# Reading a minibinder interface, mutation by mutation

The starting design is a helical minibinder of 86 residues, modeled with its fourth helix lying across a sheet of the target. That target is a histidine kinase/HSP90-like ATPase domain-containing protein from an Actinomycetes bacterium, possibly just one domain of it.

Target sequence: MDEIEILLLGDLTISVAAPASETLMLLIDMAHELGEISYLDPSAGLLEIVIEFVEEPTSSVLLSMQGRGNATTEVFCSVEPLSGGVSPPADAVARLLHRTLIHADSP

Starting binder: SKRKEAEKLVEKIKELALRGAPEEEVLEALREFVEELKDYEEELKLGVKKFKEDSEENPEAAKIRRYIAEFKVAVYRAIKRLRARQ

Co-folded model of the target and the binder:
Amino acid sequence: MDEIEILLLGDLTISVAAPASETLMLLIDMAHELGEISYLDPSAGLLEIVIEFVEEPTSSVLLSMQGRGNATTEVFCSVEPLSGGVSPPADAVARLLHRTLIHADSP
Amino acid sequence: SKRKEAEKLVEKIKELALRGAPEEEVLEALREFVEELKDYEEELKLGVKKFKEDSEENPEAAKIRRYIAEFKVAVYRAIKRLRARQ
């Protein structure tokens, strides 16, 4: 009955109450739901997802993980378009990621 | 200081990207930076422990974590742009 606490902080960061290795598995599941993984470097704590949006250009969503002790991982979100145009705002993308993580973590 | 050294590395990588440096030169710099980042994260963990003894939530440690995250993102994106130019 252990649910992982996943919080959206106000500065484009998602706090996950799990170690980095478990957090990465959650992020990979989330990434497959939202788009396609284009880059993954676990030792650097980087995961890039290419997401096709309906009204905005296809974008690179780059996540940086940093462990905070053995119990928490912080995930920083950065967004830019693959080619040109204007991506969704990074805070809107962070909300999408947070929503997806909470949905994927539920029973 | 480690913060000043990290800022120097960011400026060097921005300069390499602006010059259109050869991809292998930038990848080598990135590999070295990733190794230094692992050592730097250990020093930050020690520094966070010290700051936590002074305060439960240390705003200086939070700033350092955010700086590292922004720096990792910037380096990766700069390397991608260099690869796209060939």

In the middle of the interface, the binder's A69, V73 and Y76 cover a largely nonpolar patch that includes the target's L62, F76 and Y39. Binder K72 hydrogen-bonds to the target's backbone. Salt bridges surround this center: binder R65 pairs with target E74, R66 with D11, K80 with E48, and both R77 and R81 with E80. From the third helix, binder E57 reaches target R68.

All structures here are models, and every verdict on binding is a prediction from a computed interface score rather than a measurement. Each trial mutates the reference, meaning the best design so far, and is compared with it.

## I68Q/E70T

What happens when two residues of the fourth helix become neutral and polar? I68Q/E70T is predicted to impair binding. In the reference, I68 leans against target Q66 and E70 against target F76. The variant cannot be placed reliably, so its contacts are unknown. Threonine is shorter than glutamate and less comfortable in a helix, which may contribute.

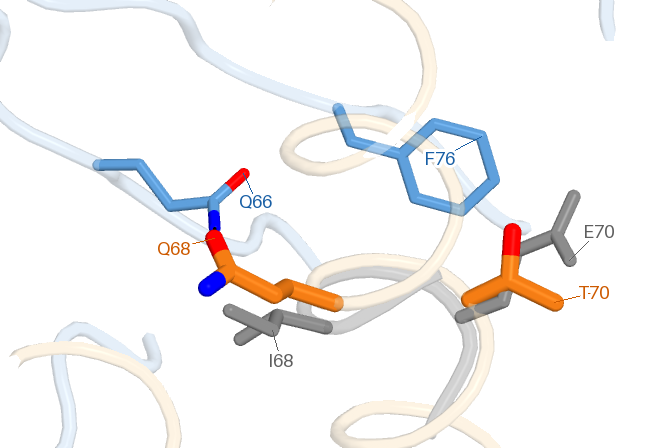
I68Q/E70T near target Q66 and F76, with old side chains in gray, new ones in orange and target residues in blue. In every panel, a dashed line is a polar contact in that particular model; the discussion ignores those that don't recur across predictions.

## R65E/R81V

And if two arginines give way to an acid and a small hydrophobe? By the score, R65E/R81V is inferior, and its placement is uncertain. The arginines formed salt bridges with target E74 and E80 at opposite ends of the interface. Neither replacement can do that, and E65 might be repelled by E74.

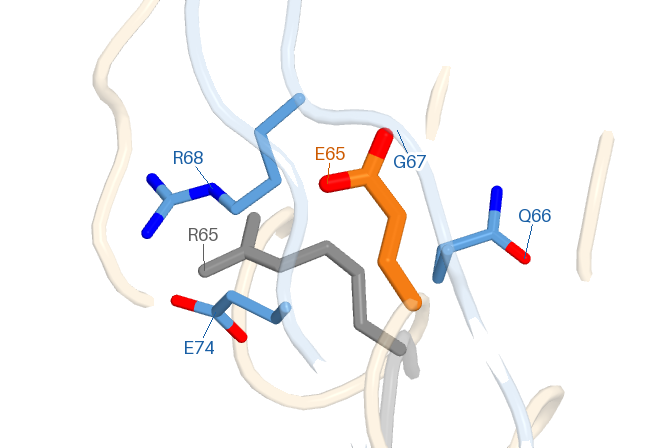
R65E with target Q66, R68 and E74.

## R3K/I68G

How does a conservative swap in the first helix fare alongside a glycine in the fourth? R3K/I68G is far superior by the score and becomes the reference. Position 3 makes no lasting target contact with either residue, and G68 gives up isoleucine's contact with target Q66. Meanwhile, binder K72, Y76 and R77 gain packing against target S64, L46 and S78, respectively. Removing bulk may let the helix settle more snugly, although neither mutation is tested alone.

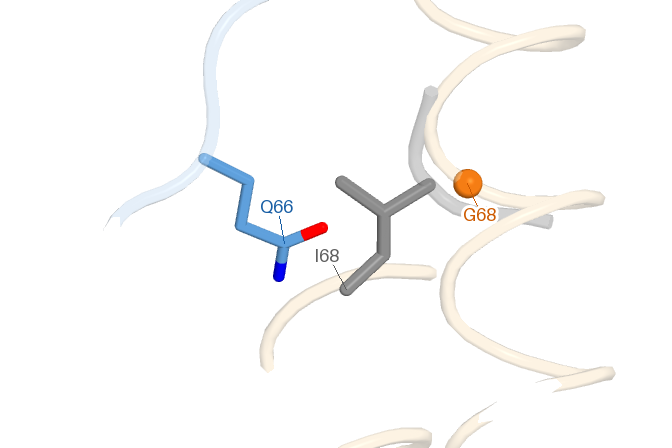
I68G beside target Q66.

## E70Q/K72R

Can glutamine stand in for glutamate, and arginine for lysine? E70Q/K72R is predicted to impair binding severely, and it yields no dependable pose. E70 rested against target F76. K72 touched target L46 and hydrogen-bonded to S64 and the backbone of A44 and M65. Lysine's compact charged tip may fit that cluster in a way that arginine's broad, flat one cannot.

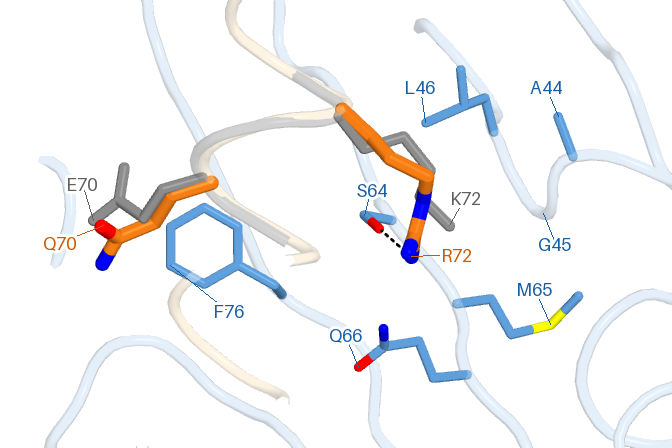
E70Q/K72R with target A44, L46, S64, M65 and F76.

## R66N/R77Q

What if two arginines become amides? The score rates R66N/R77Q far inferior, with no clear placement on the target. R66 paired with target D11 and lay against F76. R77 paired with target E80, hydrogen-bonded to S60 and S78, and touched L62. Amides can still donate hydrogen bonds, but they lack the reach and charge that these sites probably need.

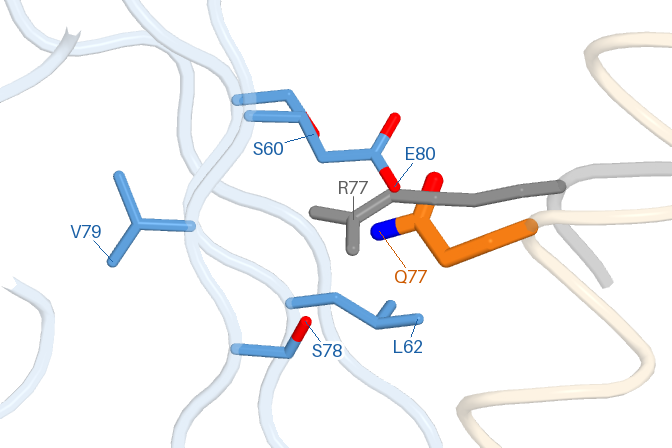
R77Q among target S60, L62, S78 and E80.

## V73A/K80R

Does the helix benefit from a trimmed valine and a larger basic residue? V73A/K80R is predicted to impair binding greatly. R80 keeps the salt bridge to target E48. Where V73 touched target L62, F76 and S78, however, A73 reaches only L62, and binder R77 also loses its packing against S78. An underfilled center is the likelier cause.

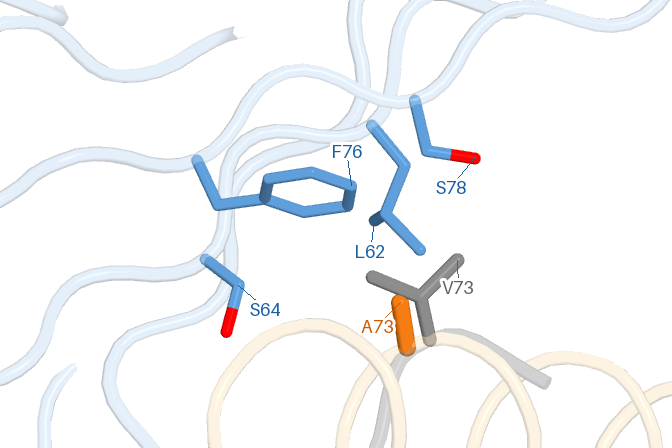
V73A facing target L62, F76 and S78.

## A69E/E70R

What comes of placing an acid and a base side by side? A69E/E70R proves inferior by the score. Both positions still touch target F76. E69 adds a hydrogen bond to target S64 and contact with Q66, while R70 hydrogen-bonds to the backbone of target D11. Yet binder R65 loses its bridge to E74 and its packing with R68, and binder R66 leaves F76. The new contacts apparently fail to repay the old ones.

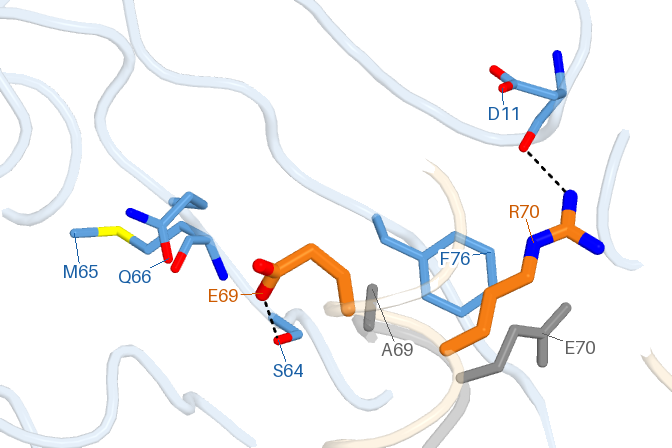
A69E/E70R with target D11, S64, Q66 and F76.

## R66F/K72N

How do an aromatic ring and a short amide serve in place of two positive charges? R66F/K72N is predicted to impair binding. F66 only grazes target D11 and F76, and the salt bridge is gone. N72 keeps the contact with target L46 and the hydrogen bond to S64, but loses the backbone bonds to A44 and M65, probably for lack of length. Binder R77 also packs less against target S78.

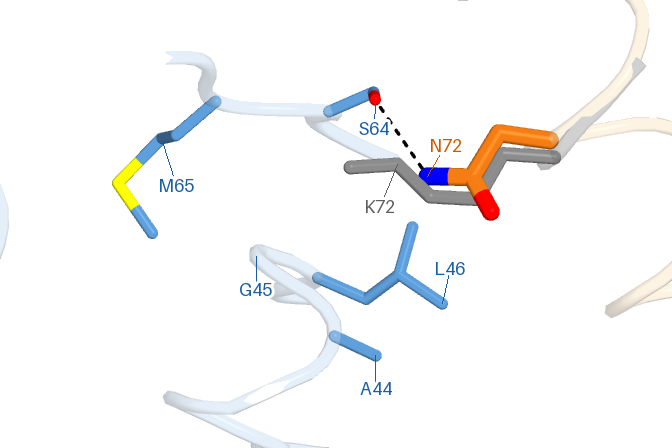
K72N beside target A44, L46, S64 and M65.

## R65Y/R77H

Could polar rings replace two arginines? R65Y/R77H is far inferior by the score, and the model cannot settle on a pose. Tyrosine cannot reproduce R65's bridge to target E74. Histidine, short and mostly neutral, is unlikely to span target S60, S78 and E80 as R77 did.

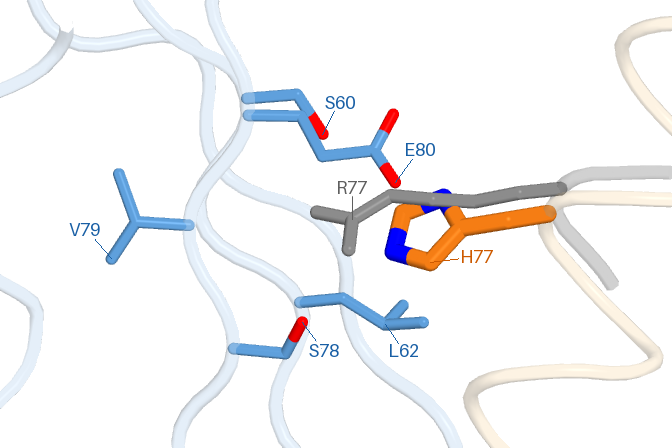
R77H with target S60, L62, S78 and E80.

## V73W/R77N

What about enlarging one side chain and shortening another a turn away? Predicted binding is heavily impaired by V73W/R77N, and no trustworthy pose emerges. Tryptophan may be too large for valine's space among target L62, F76 and S78. Asparagine also gives up R77's charge opposite target E80, so the two effects cannot be separated.

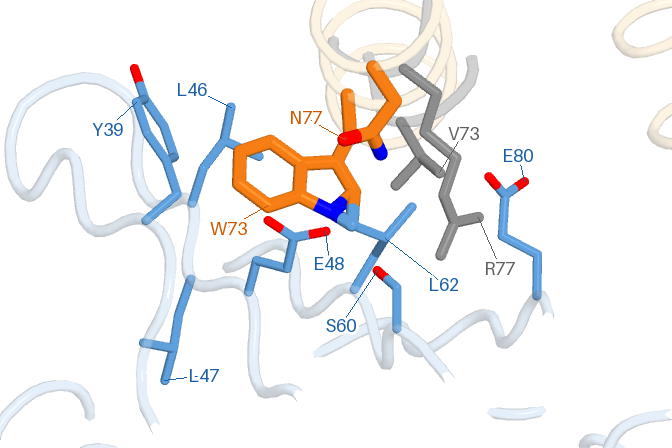
V73W/R77N with target Y39, L46, E48, S60, L62 and E80.

## R66Y/K80L

How does the helix do with tyrosine and leucine at two basic positions? The score puts R66Y/K80L far below the reference, and its position on the target is unresolved. The mutations remove the charges that paired with target D11 and E48. Greasier side chains are presumably poor partners for those acids.

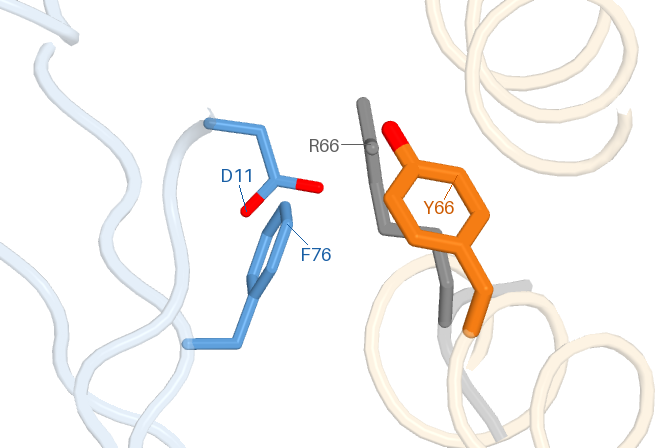
R66Y next to target D11 and F76.

## A69I/K72H

Suppose alanine grows into isoleucine while lysine becomes histidine: which way does the design move? A69I/K72H is predicted to impair binding sharply, and it cannot be positioned with confidence. A69 sat against target F76, where a branched side chain may crowd the interface. Histidine probably cannot reproduce K72's hydrogen bonds to the target's backbone.

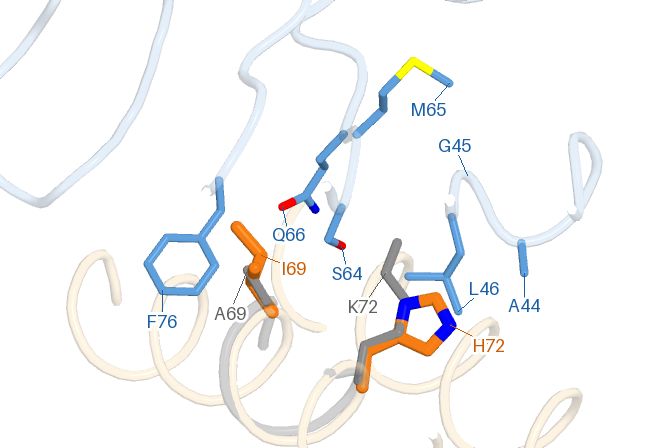
A69I/K72H with target A44, S64, M65, Q66 and F76.

## L37M/F71L

What follows from exchanging hydrophobic residues in the second and fourth helices? L37M/F71L is predicted to improve binding, and both mutations join the reference. Neither position holds a steady target contact before or after, and binder R77 even loses its packing against target S78. The contacts do not explain the gain, though a shift in the binder's internal packing is possible.

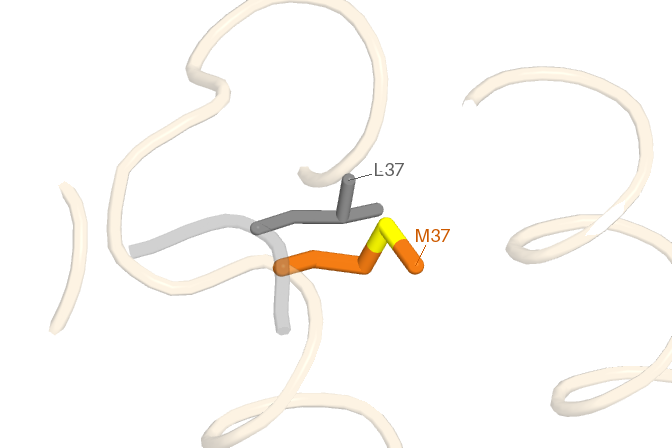
L37M, with no target residue close enough to be drawn.

## R66F/V73D

Can phenylalanine at 66 work together with an acid at 73? R66F/V73D comes out far inferior by the score, without a credible pose. F66 cannot form R66's bridge to target D11. Aspartate would put a charge where valine met target L62 and F76, and shielding a charge from water without a partner is generally costly.

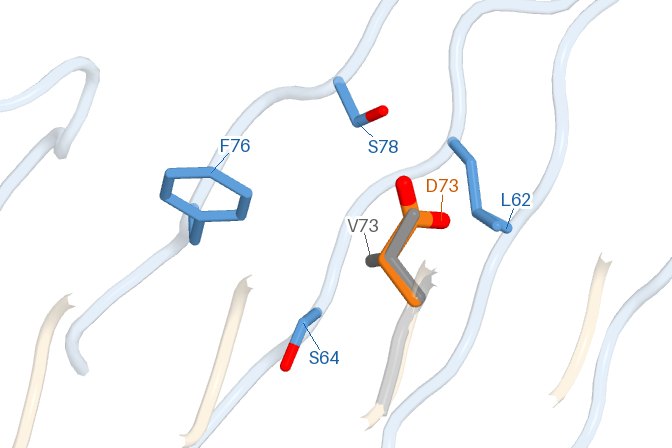
V73D near target L62, F76 and S78, with the variant laid onto the earlier design's pose.

## D54F/E60D

What do a ring in the third helix and a shorter acid in the following loop bring? D54F/E60D is superior by the score and is carried forward. Position 54 has no persistent target contact with either side chain. D60 just brushes target R68, whereas E60 had no regular partner. Their opposite charges might help, but so faint a contact hardly accounts for the result.

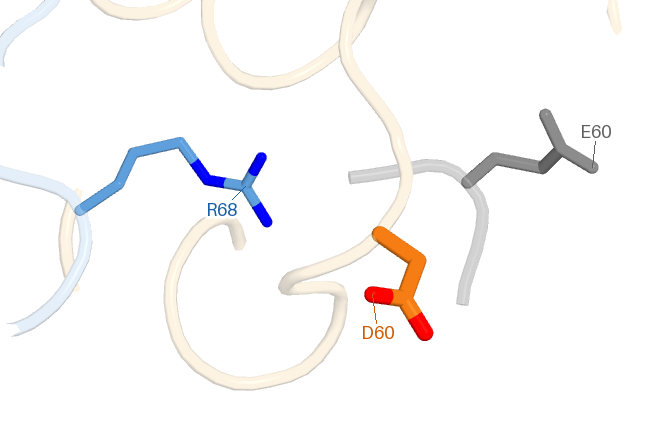
E60D near target R68, with the old binder laid onto the new pose.

## R66F/V73K

What if phenylalanine at 66 is paired with lysine at 73? R66F/V73K is predicted to impair binding by a wide margin. F66 touches target F76 but offers D11 no salt bridge. K73 keeps contact with target L62 and S78 while trading F76 for S64. Binder E70 also loses F76, and binder K72 loses its bond to the backbone of target M65. A long, charged residue seems to unsettle the center, though F66 may share the blame.

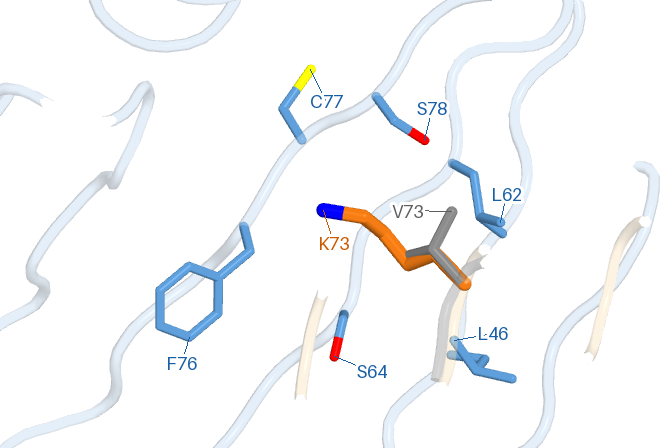
V73K with target L62, S64, F76 and S78.

## R66A/Y76Q

How does the design respond when two large side chains shrink? By the score, R66A/Y76Q is greatly inferior, and its pose is in doubt. Alanine removes the charge that paired with target D11. Y76 lay against target Y39, L46 and L62 and hydrogen-bonded to E48. Glutamine could offer a hydrogen bond, but not the ring's broad surface.

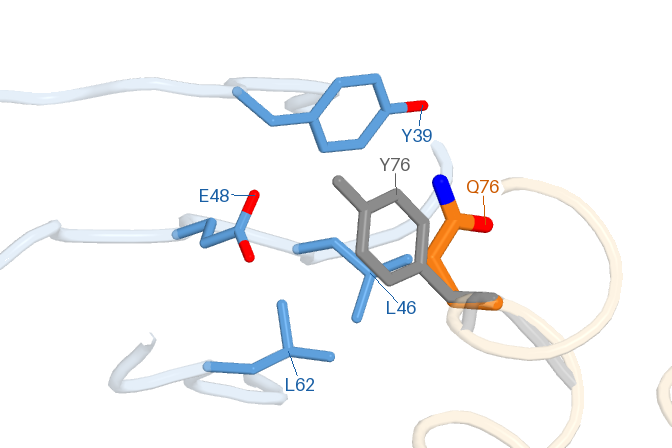
Y76Q with target Y39, L46, E48 and L62, the variant laid onto the earlier design's pose.

## E70P/Y76H

And what of a proline within the helix, together with a smaller ring? E70P/Y76H is predicted to impair binding markedly. P70 still touches target F76, and H76 still meets target Y39, L46 and L62, but the hydrogen bond to E48 disappears. Binder R65 loses its bridge to target E74, and binder R66 its contact with F76. Proline may distort the helix near those arginines, while histidine appears too short to reach E48.

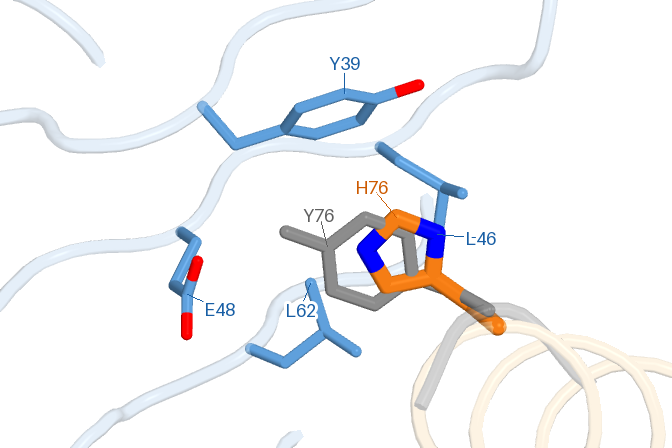
Y76H among target Y39, L46, E48 and L62.

## The resulting design

The best design carries R3K/L37M/D54F/E60D/I68G/F71L. It is far superior to the start by the score, and its interface is modeled with confidence.

Final binder: SKKKEAEKLVEKIKELALRGAPEEEVLEALREFVEEMKDYEEELKLGVKKFKEFSEENPDAAKIRRYGAELKVAVYRAIKRLRARQ

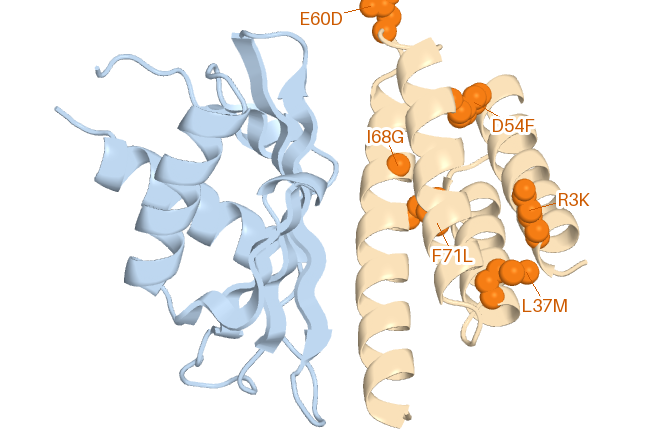
The whole final complex, with the target in pale blue, the binder in pale orange and side chains that differ from the start as orange spheres.

## What this target wants

The predictions favor a helix with a closely fitted center. On the binder, that means a small A69 against target F76, a medium-sized hydrophobic V73 between target L62 and F76, and Y76, whose ring covers target Y39, L46 and L62 while its hydroxyl reaches E48. Binder E70 also rests against F76, and K72 supplies a slender, charged link to target S64 and the backbone of A44 and M65.

Around that center, the models favor long, basic side chains facing the target's acids: R65 for E74, R66 for D11, K80 for E48, and R77 and R81 for E80. R77 also hydrogen-bonds to target S60 and S78.

The predictions argue against removing those charges, replacing K72 or Y76, enlarging A69, resizing or charging V73, and putting proline in the contact helix. Because mutations came in pairs, these lessons about single positions remain inferences. The predicted gains all came from pairs that left these anchors intact, with the largest combining glycine at 68 and lysine at 3.